# Reading a nanobody interface on a Micrarchaeota metal-chelating domain

The surface this nanobody covers is a largely hydrophobic patch of strands and helix, bordered by loops that carry charged side chains. It belongs to a zinc- or iron-chelating domain protein from Candidatus Micrarchaeota, and the sequence shown may be just one domain of that protein. Nothing here has been assayed: every structure and every effect on binding is a model's prediction.

Target sequence: MGSCLQSGKCCTSFGVCVTPFDLLRISKAIGLKPEDIVQFIPEPPNRERTEPAVIVDTGKFLMVLKWKKELICMFYSGSGCNIYEDRPMLCRTYPFCLKNGKFSEMKSRVCPSSWIPEAMEKKQYLADLKQYEKEVMAYRLMVEKWNGKGGGSFIGFLKYSIKEAKKLSKLF

Starting nanobody: EVQLVESGGGQVETGGSLRLSCQASGSTFDDLLLAWFRQRPGKEREFVATISPRGSYITYGSSVKGRFTISRDNAKSTVYLQMNSLKPEDTAVYYCYASRGVTPSWGQGTQVTVSS

Structure prediction before any mutation:
Amino acid sequence: MGSCLQSGKCCTSFGVCVTPFDLLRISKAIGLKPEDIVQFIPEPPNRERTEPAVIVDTGKFLMVLKWKKELICMFYSGSGCNIYEDRPMLCRTYPFCLKNGKFSEMKSRVCPSSWIPEAMEKKQYLADLKQYEKEVMAYRLMVEKWNGKGGGSFIGFLKYSIKEAKKLSKLF
Amino acid sequence: EVQLVESGGGQVETGGSLRLSCQASGSTFDDLLLAWFRQRPGKEREFVATISPRGSYITYGSSVKGRFTISRDNAKSTVYLQMNSLKPEDTAVYYCYASRGVTPSWGQGTQVTVSS
Repeated sequence: MGSCLQSGKCCTSFGVCVTPFDLLRISKAIGLKPEDIVQFIPEPPNRERTEPAVIVDTGKFLMVLKWKKELICMFYSGSGCNIYEDRPMLCRTYPFCLKNGKFSEMKSRVCPSSWIPEAMEKKQYLADLKQYEKEVMAYRLMVEKWNGKGGGSFIGFLKYSIKEAKKLSKLF
Repeated sequence: EVQLVESGGGQVETGGSLRLSCQASGSTFDDLLLAWFRQRPGKEREFVATISPRGSYITYGSSVKGRFTISRDNAKSTVYLQMNSLKPEDTAVYYCYASRGVTPSWGQGTQVTVSS
């Protein structure tokens, strides 16, 4: 009954960026290790994303969910998301965003245009958007520190960022 | 573990073309995300192009978009970089890159020199 129609279009249209906070929730929910649910893809040149690029092996990469088939998220079943209740914050909030602290819509959305949240669902989207903003801000700081030291390996970054996210999750 | 060997580098004049090849061995090729990076003299290694396992996700660095084309032949376990309209600033060591999830592999690099 949620506001999301579970069309699957966002699950099959692009790489789903995640933070280590997302990975902690997903790993806890389904028992897979973070390294079994993520991949790193080279940063595209026209980056308009909220999630930062990570320096790994002297290149810049985005941390995204693995695909089970090209561009198809590993958790997409063909009729919905296998981890719907534990989706990354990007997935919980898409296609909505905060602009200057206010509820807004992303300019380029793949969701059906006729879908909009009702008042009660909008309250939940706002709560999720505020949490997403907090987690992305913390993630930006982690990445800035990592990149400032010259980066490292994918596994090194993953271990570092998960450790930091565990510490910060206790304060949230 | 996948092993990557680049070839096709060399010296070419401005405006010329080269085709780089990278042969993979030691592991299944069809599930690898493949890329080319380069390191120009005195610069850090930079992204050039990437191609997903089935070829449906392709991106290029802004300085090479429109001039370079990445492709793959899964039957031959080979990724290619066709470089056209070469400029002196394309002079670099070009590195083949492959990854499976969080496991990267790099080639040894091949030198491309573009003379004016």

Residues are numbered sequentially along each chain, not by an antibody scheme. At the start, the binder's CDR2 lies against the target loop bearing Glu70, while CDR3 meets target Phe40, Phe61, Phe154 and Ile155. CDR1 and framework residues cover target Ile41 and Pro42. Each variant carries one or two swaps in the binder and is compared with the template, the best design so far.

## 1. Thr50Ala and Gly101Arg

With Thr50Ala and Gly101Arg, the modelled complex seems more loosely bound. In the template, binder Thr50 rests on target Pro42, and Gly101 in CDR3 just grazes target Val38, Gln39, Phe40, Lys66 and Phe154. The variant cannot be placed reliably, so its contacts are unknown. Alanine may give up packing, or arginine may bring unwelcome bulk and charge near Lys66. The template stays.

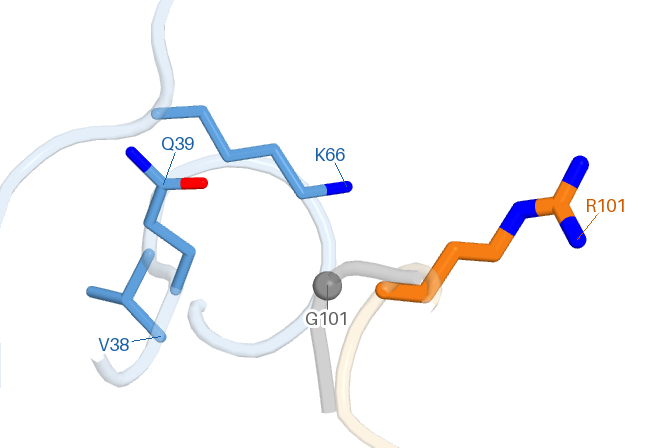
Gly101Arg beside target Val38, Gln39 and Lys66, with the old side chain gray, the new one orange and target residues blue. The close-ups each come from a single predicted structure, whose polar contacts are dashed; a bond that most other predictions lack is treated as absent in the text.

## 2. Pro53Arg

Judged against the template, Pro53Arg confers diminished predicted binding. Binder Pro53, in CDR2, makes only glancing contact with target Glu70. Arginine might seem a natural partner for that glutamate, yet no dependable binding geometry emerges. Perhaps proline's restricted backbone helps shape the loop. The swap is dropped.

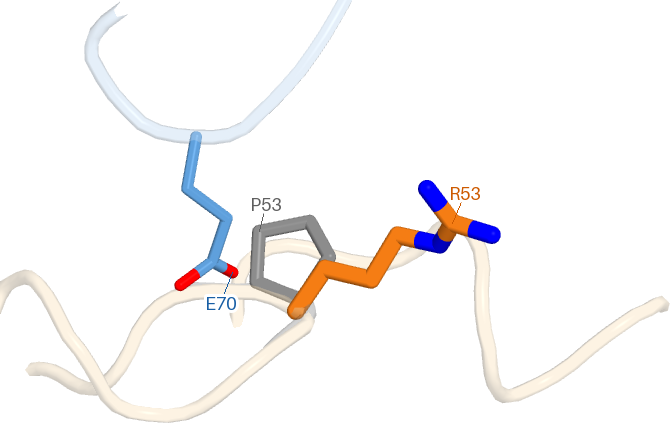
Pro53Arg with target Glu70.

## 3. Arg54Leu

The predicted grip of the Arg54Leu variant on the target tightens. Binder Arg54, in CDR2, lies against target Glu70 and hydrogen-bonds to it through the backbone, but it also holds a positive charge close to target Lys69. Leucine keeps both Glu70 contacts and is uncharged, so relief of repulsion is the likely explanation. This variant becomes the template.

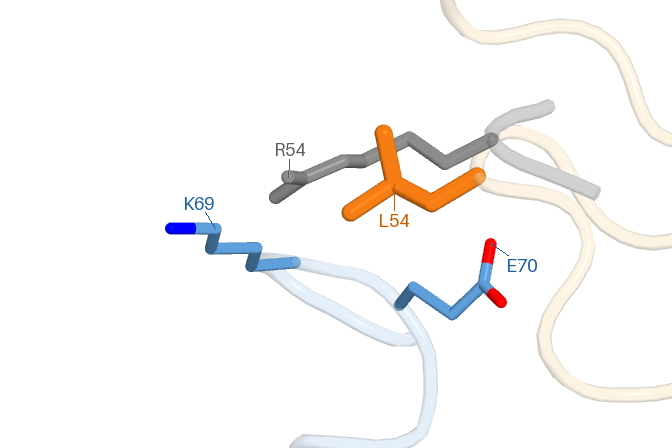
Arg54Leu with target Lys69 and Glu70.

## 4. Pro104Tyr

The binder is altered by Pro104Tyr, and its modelled grip is thereby greatly tightened. Proline at this CDR3 position contacts only target Phe154. Tyrosine keeps that contact, extends to target Val56 and Ser153, and hydrogen-bonds to target Asp57. A broad ring with a polar tip appears well suited to a hydrophobic site with a polar rim.

Backbone hydrogen bonds also appear elsewhere, from binder Arg45 to target Thr58 and from binder Tyr57 to target Glu70. Tyr104 joins the template.

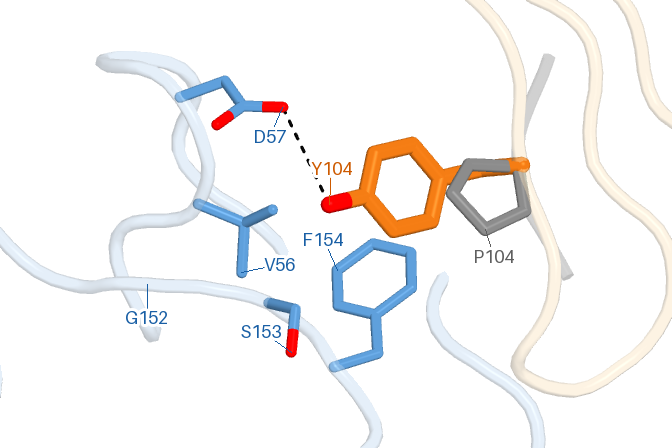
Pro104Tyr among target Val56, Asp57, Gly152, Ser153 and Phe154.

## 5. Val102Ile

In this binder, Val102Ile leaves predicted binding essentially unaltered. Valine in CDR3 sits against target Glu35, Phe40 and Ile155, and isoleucine meets the same residues. The extra methylene seems to fit without finding a new partner, and the template keeps valine.

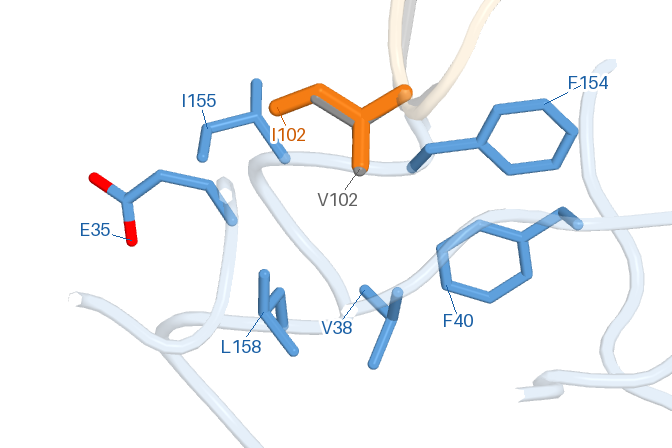
Val102Ile among target Glu35, Val38, Phe40, Phe154, Ile155 and Leu158.

## 6. Ser52Arg and Ser99Gly

The variant with Ser52Arg and Ser99Gly, set against the template, is predicted to be a much weaker binder. Binder Ser52 touches and hydrogen-bonds to target Glu70, while Ser99 in CDR3 merely brushes target Phe40. The variant has no trustworthy placement. Arginine could crowd the meeting of CDR2 and the target loop, or glycine could make CDR3 too flexible. Neither swap is kept.

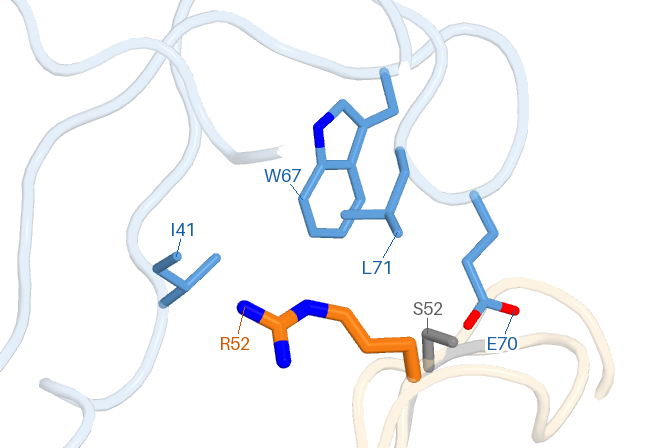
Ser52Arg near target Ile41, Trp67, Glu70 and Leu71.

## 7. Leu54Ile and Tyr104Asn

With Leu54Ile and Tyr104Asn, the computed complex seems less firmly held. Binder Ile54 preserves leucine's contacts with target Glu70, though not its touch on Lys69. Asn104 retains only target Phe154, losing Val56, Ser153 and the hydrogen bond to Asp57. Binder Arg45 also lets go of target Thr58, and binder Tyr57 loses its backbone bond to Glu70. The missing ring is the likelier cause, though this pair cannot establish that. The template stands.

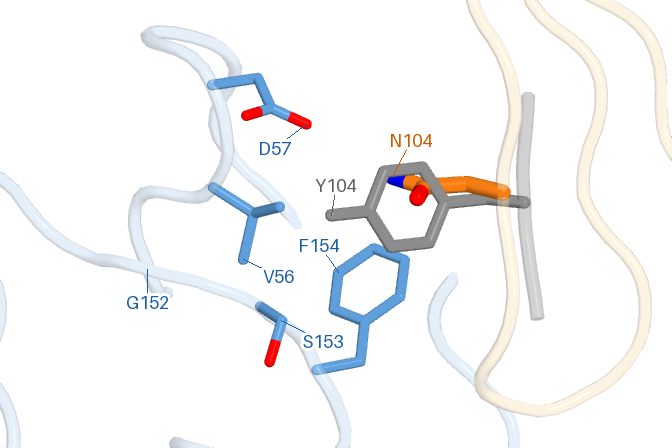
Tyr104Asn among target Val56, Asp57, Gly152, Ser153 and Phe154.

## 8. Ser99Asp and Gly101Asn

Relative to the template, Ser99Asp and Gly101Asn confer sharply diminished binding in the model. Both original CDR3 residues skim target Phe40, and Gly101 also lies near target Val38, Gln39 and Lys66. The variant's position on the target is uncertain. Larger polar groups may be costly to bury here, or the loop may need glycine's backbone freedom. Both swaps are discarded.

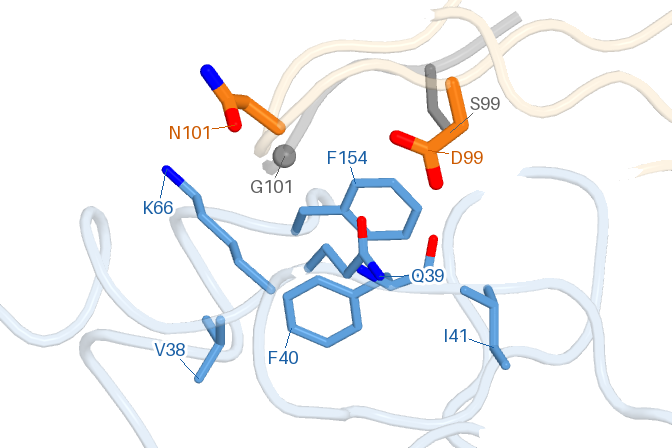
Gly101Asn and Ser99Asp near target Val38, Gln39, Phe40, Ile41, Lys66 and Phe154.

## 9. Ser56Gly

The predicted grip of the Ser56Gly variant neither tightens nor loosens appreciably. Binder Ser56, in CDR2, rests against target Glu70 and hydrogen-bonds to it through both side chain and backbone. Glycine keeps only the backbone bond. The hydroxyl apparently adds little, perhaps because water can take its place. Serine remains in the template.

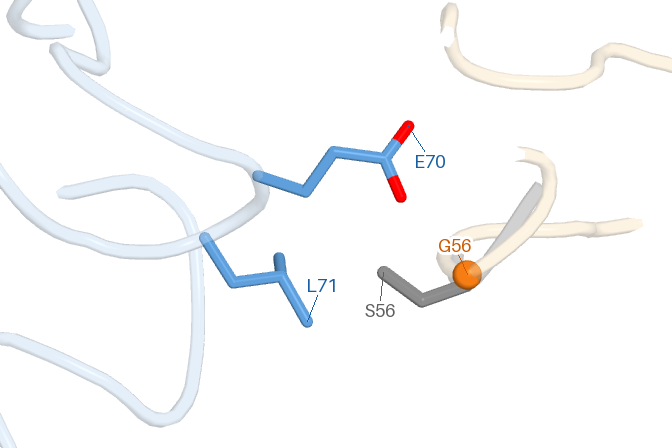
Ser56Gly with target Glu70 and Leu71.

## 10. Ser52Gly and Tyr97Phe

The binder is altered by Ser52Gly and Tyr97Phe, and its predicted grip is thereby tightened. Gly52 gives up serine's hydrogen bond and now scarcely reaches target Glu70. Binder Pro53 and Tyr57 gain packing against that glutamate, while Ser56 loses it. In CDR3, Phe97 meets target Phe61 and Phe154 just as tyrosine did.

Glycine may let CDR2 settle differently, or shedding a hydroxyl may suit the aromatic site at position 97. Neither swap can take the credit alone, and both enter the template.

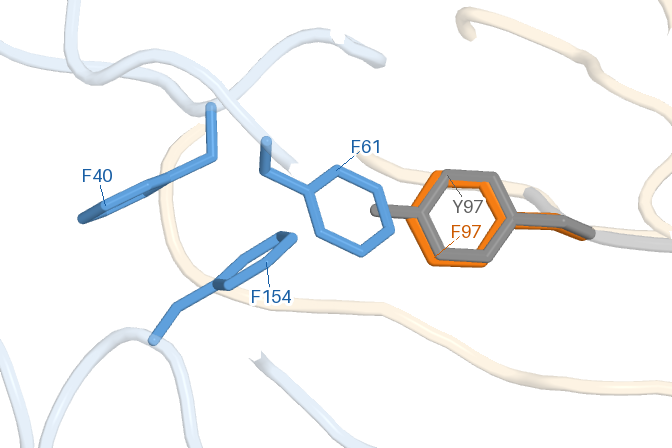
Tyr97Phe with target Phe40, Phe61 and Phe154.

## 11. Val102Ile on the updated template

In this binder, Val102Ile does not noticeably alter predicted binding. Both side chains again contact target Glu35, Phe40 and Ile155. Agreement across two backgrounds suggests that either branched hydrophobic residue serves. Valine stays.

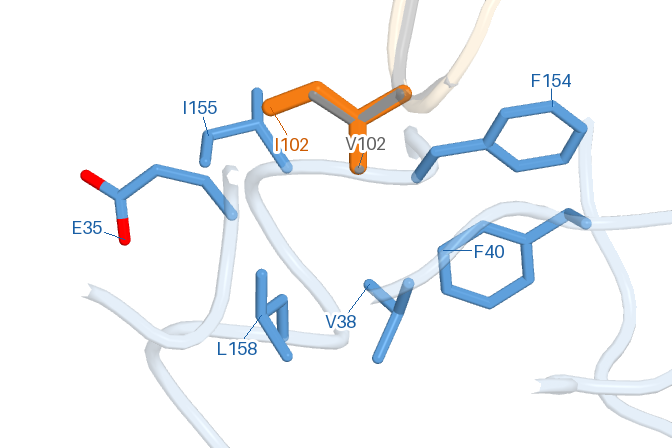
Val102Ile with target Glu35, Val38, Phe40, Phe154, Ile155 and Leu158.

## 12. Pro53Leu and Ser99Arg

The variant with Pro53Leu and Ser99Arg is expected to bind far more weakly than the template. Binder Pro53 now lies against target Glu70, and Ser99 lightly touches target Phe40 and Phe154. No reliable arrangement is found for the variant. Losing proline may disturb CDR2, as suspected in variant 2, and arginine may fit badly beside the aromatic rings. The template is unchanged.

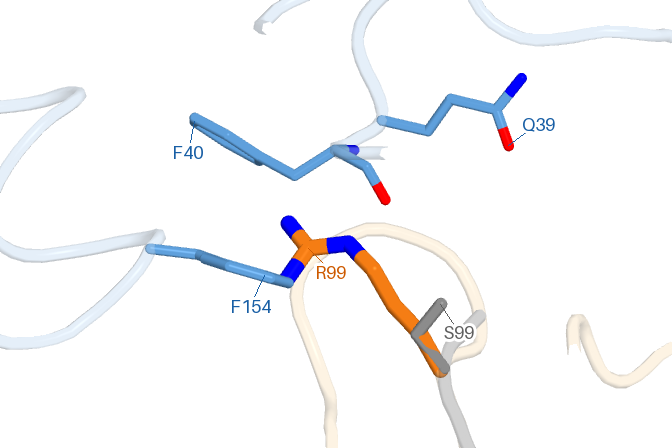
Ser99Arg near target Gln39, Phe40 and Phe154, with the variant laid onto the earlier design's pose.

## 13. Gly55His and Phe97Ile

With Gly55His and Phe97Ile, the modelled complex seems much more loosely bound. Binder Gly55 makes a backbone hydrogen bond to target Glu70, and Phe97 bridges target Phe61 and Phe154. The model cannot seat the variant with any certainty. Histidine might distort the CDR2 turn, and isoleucine lacks a flat ring to lay against the phenylalanines. Either could be responsible, and neither is retained.

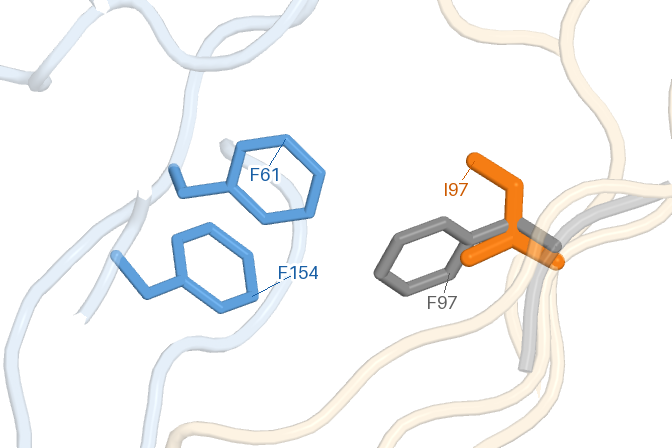
Phe97Ile with target Phe61 and Phe154.

## 14. Thr59His and Tyr104Leu

Judged against the template, Thr59His and Tyr104Leu confer weaker predicted binding. Binder His59 makes fuller contact with target Pro44, which threonine only grazes. Leu104, however, reaches just target Phe154, whereas tyrosine also covers Val56 and Ser153. The resemblance to Asn104 suggests that hydrophobicity alone cannot replace the ring, although histidine's share is unknown. The pair is set aside.

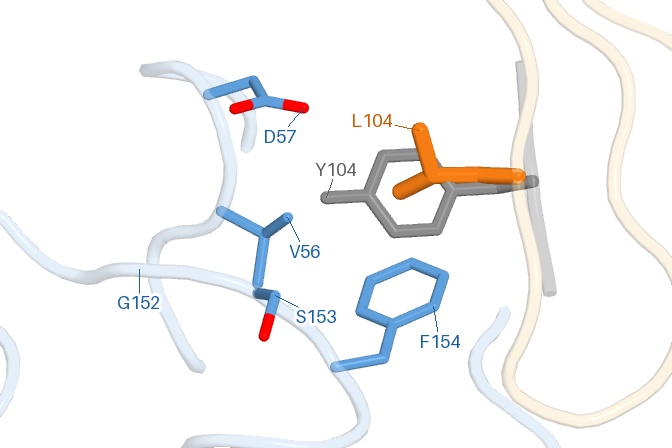
Tyr104Leu among target Val56, Asp57, Gly152, Ser153 and Phe154.

## 15. Tyr104Pro

The computed grip of the Tyr104Pro variant loosens. Restoring proline keeps target Phe154 but gives up Val56 and Ser153. Binder Arg45 loses its backbone bond to target Thr58, and binder Trp106 leaves target Phe61. Binder Val102 trades target Glu35 for Val38, and Thr59 settles onto target Pro44.

This single swap isolates tyrosine's contribution. Its hydrogen bond to target Asp57 is absent from the current template, so the ring's reach probably matters more than that bond. Tyr104 stays.

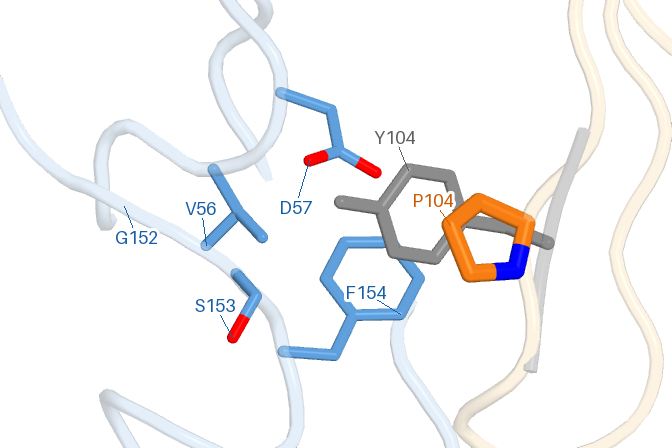
Tyr104Pro among target Val56, Asp57, Gly152, Ser153 and Phe154.

## 16. Leu33Trp and Tyr104Ile

The binder is altered by Leu33Trp and Tyr104Ile, and its predicted grip is thereby greatly loosened. Binder Leu33, in CDR1, nestles against target Ile41 and Pro42, while Tyr104 spans target Val56, Ser153 and Phe154. The variant yields no credible docking. Losing tyrosine probably hurts, and tryptophan may also overfill leucine's space. Neither swap goes forward.

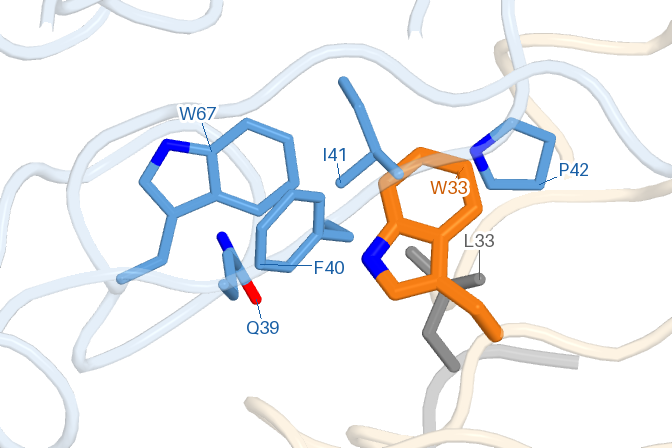
Leu33Trp near target Gln39, Phe40, Ile41, Pro42 and Trp67.

## 17. Leu54Ile

In this binder, Leu54Ile makes little difference to predicted binding. Isoleucine keeps leucine's packing and backbone bond with target Glu70 and adds a contact with target Lys69. Either neutral side chain seems acceptable, which also points toward Tyr104Asn as the source of the loss in variant 7. The template keeps leucine.

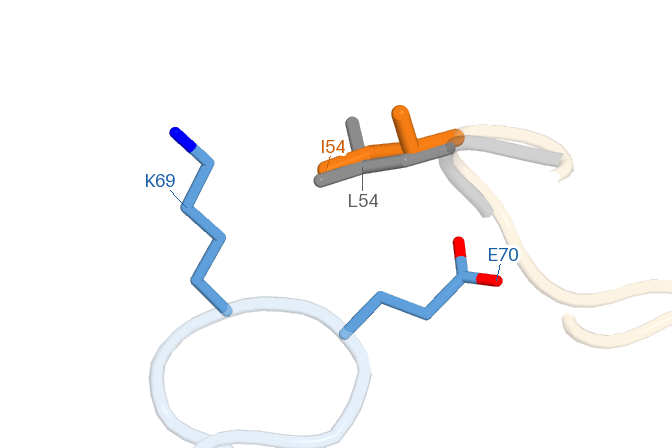
Leu54Ile with target Lys69 and Glu70.

## What this target wants from a binder

The best design is variant 10, which carries Ser52Gly, Arg54Leu, Tyr97Phe and Pro104Tyr. It is predicted to bind far better than the starting nanobody, and its interface is modelled with confidence.

Final nanobody: EVQLVESGGGQVETGGSLRLSCQASGSTFDDLLLAWFRQRPGKEREFVATIGPLGSYITYGSSVKGRFTISRDNAKSTVYLQMNSLKPEDTAVYYCFASRGVTYSWGQGTQVTVSS

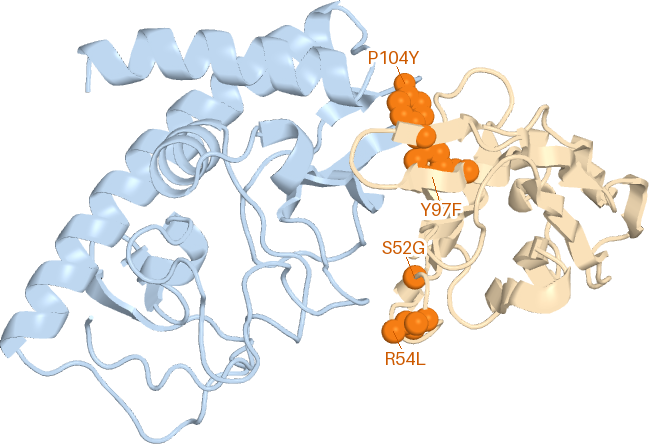
The whole final complex, with the target pale blue, the binder pale orange and side chains that differ from the start as orange spheres.

The predictions favor aromatic CDR3 side chains around target Phe154. The clearest preference is for binder Tyr104, which also reaches target Val56 and Ser153. Binder Phe97 bridges target Phe61 and Phe154, and valine or isoleucine at 102 covers target Phe40 and Ile155.

In CDR2, they favor a backbone that hydrogen-bonds to target Glu70 through binder positions 54 to 57. Keep proline at 53, and put neutral leucine or isoleucine at 54, beside target Lys69. The serine hydroxyls at 52 and 56 appear dispensable.

Binder Leu33, Phe37 and Phe47 complete the hydrophobic cover around target Pro42, while framework Arg45 and Trp106 engage target Thr58 and Asp57. Of these, only Leu33 is varied, and never alone.

The predictions argue against arginine at binder positions 53 and 54 and against smaller, nonaromatic residues at 104. With less certainty, because the swaps come in pairs, they also discourage enlarging binder positions 33, 52, 55, 99 and 101 or removing the ring at 97.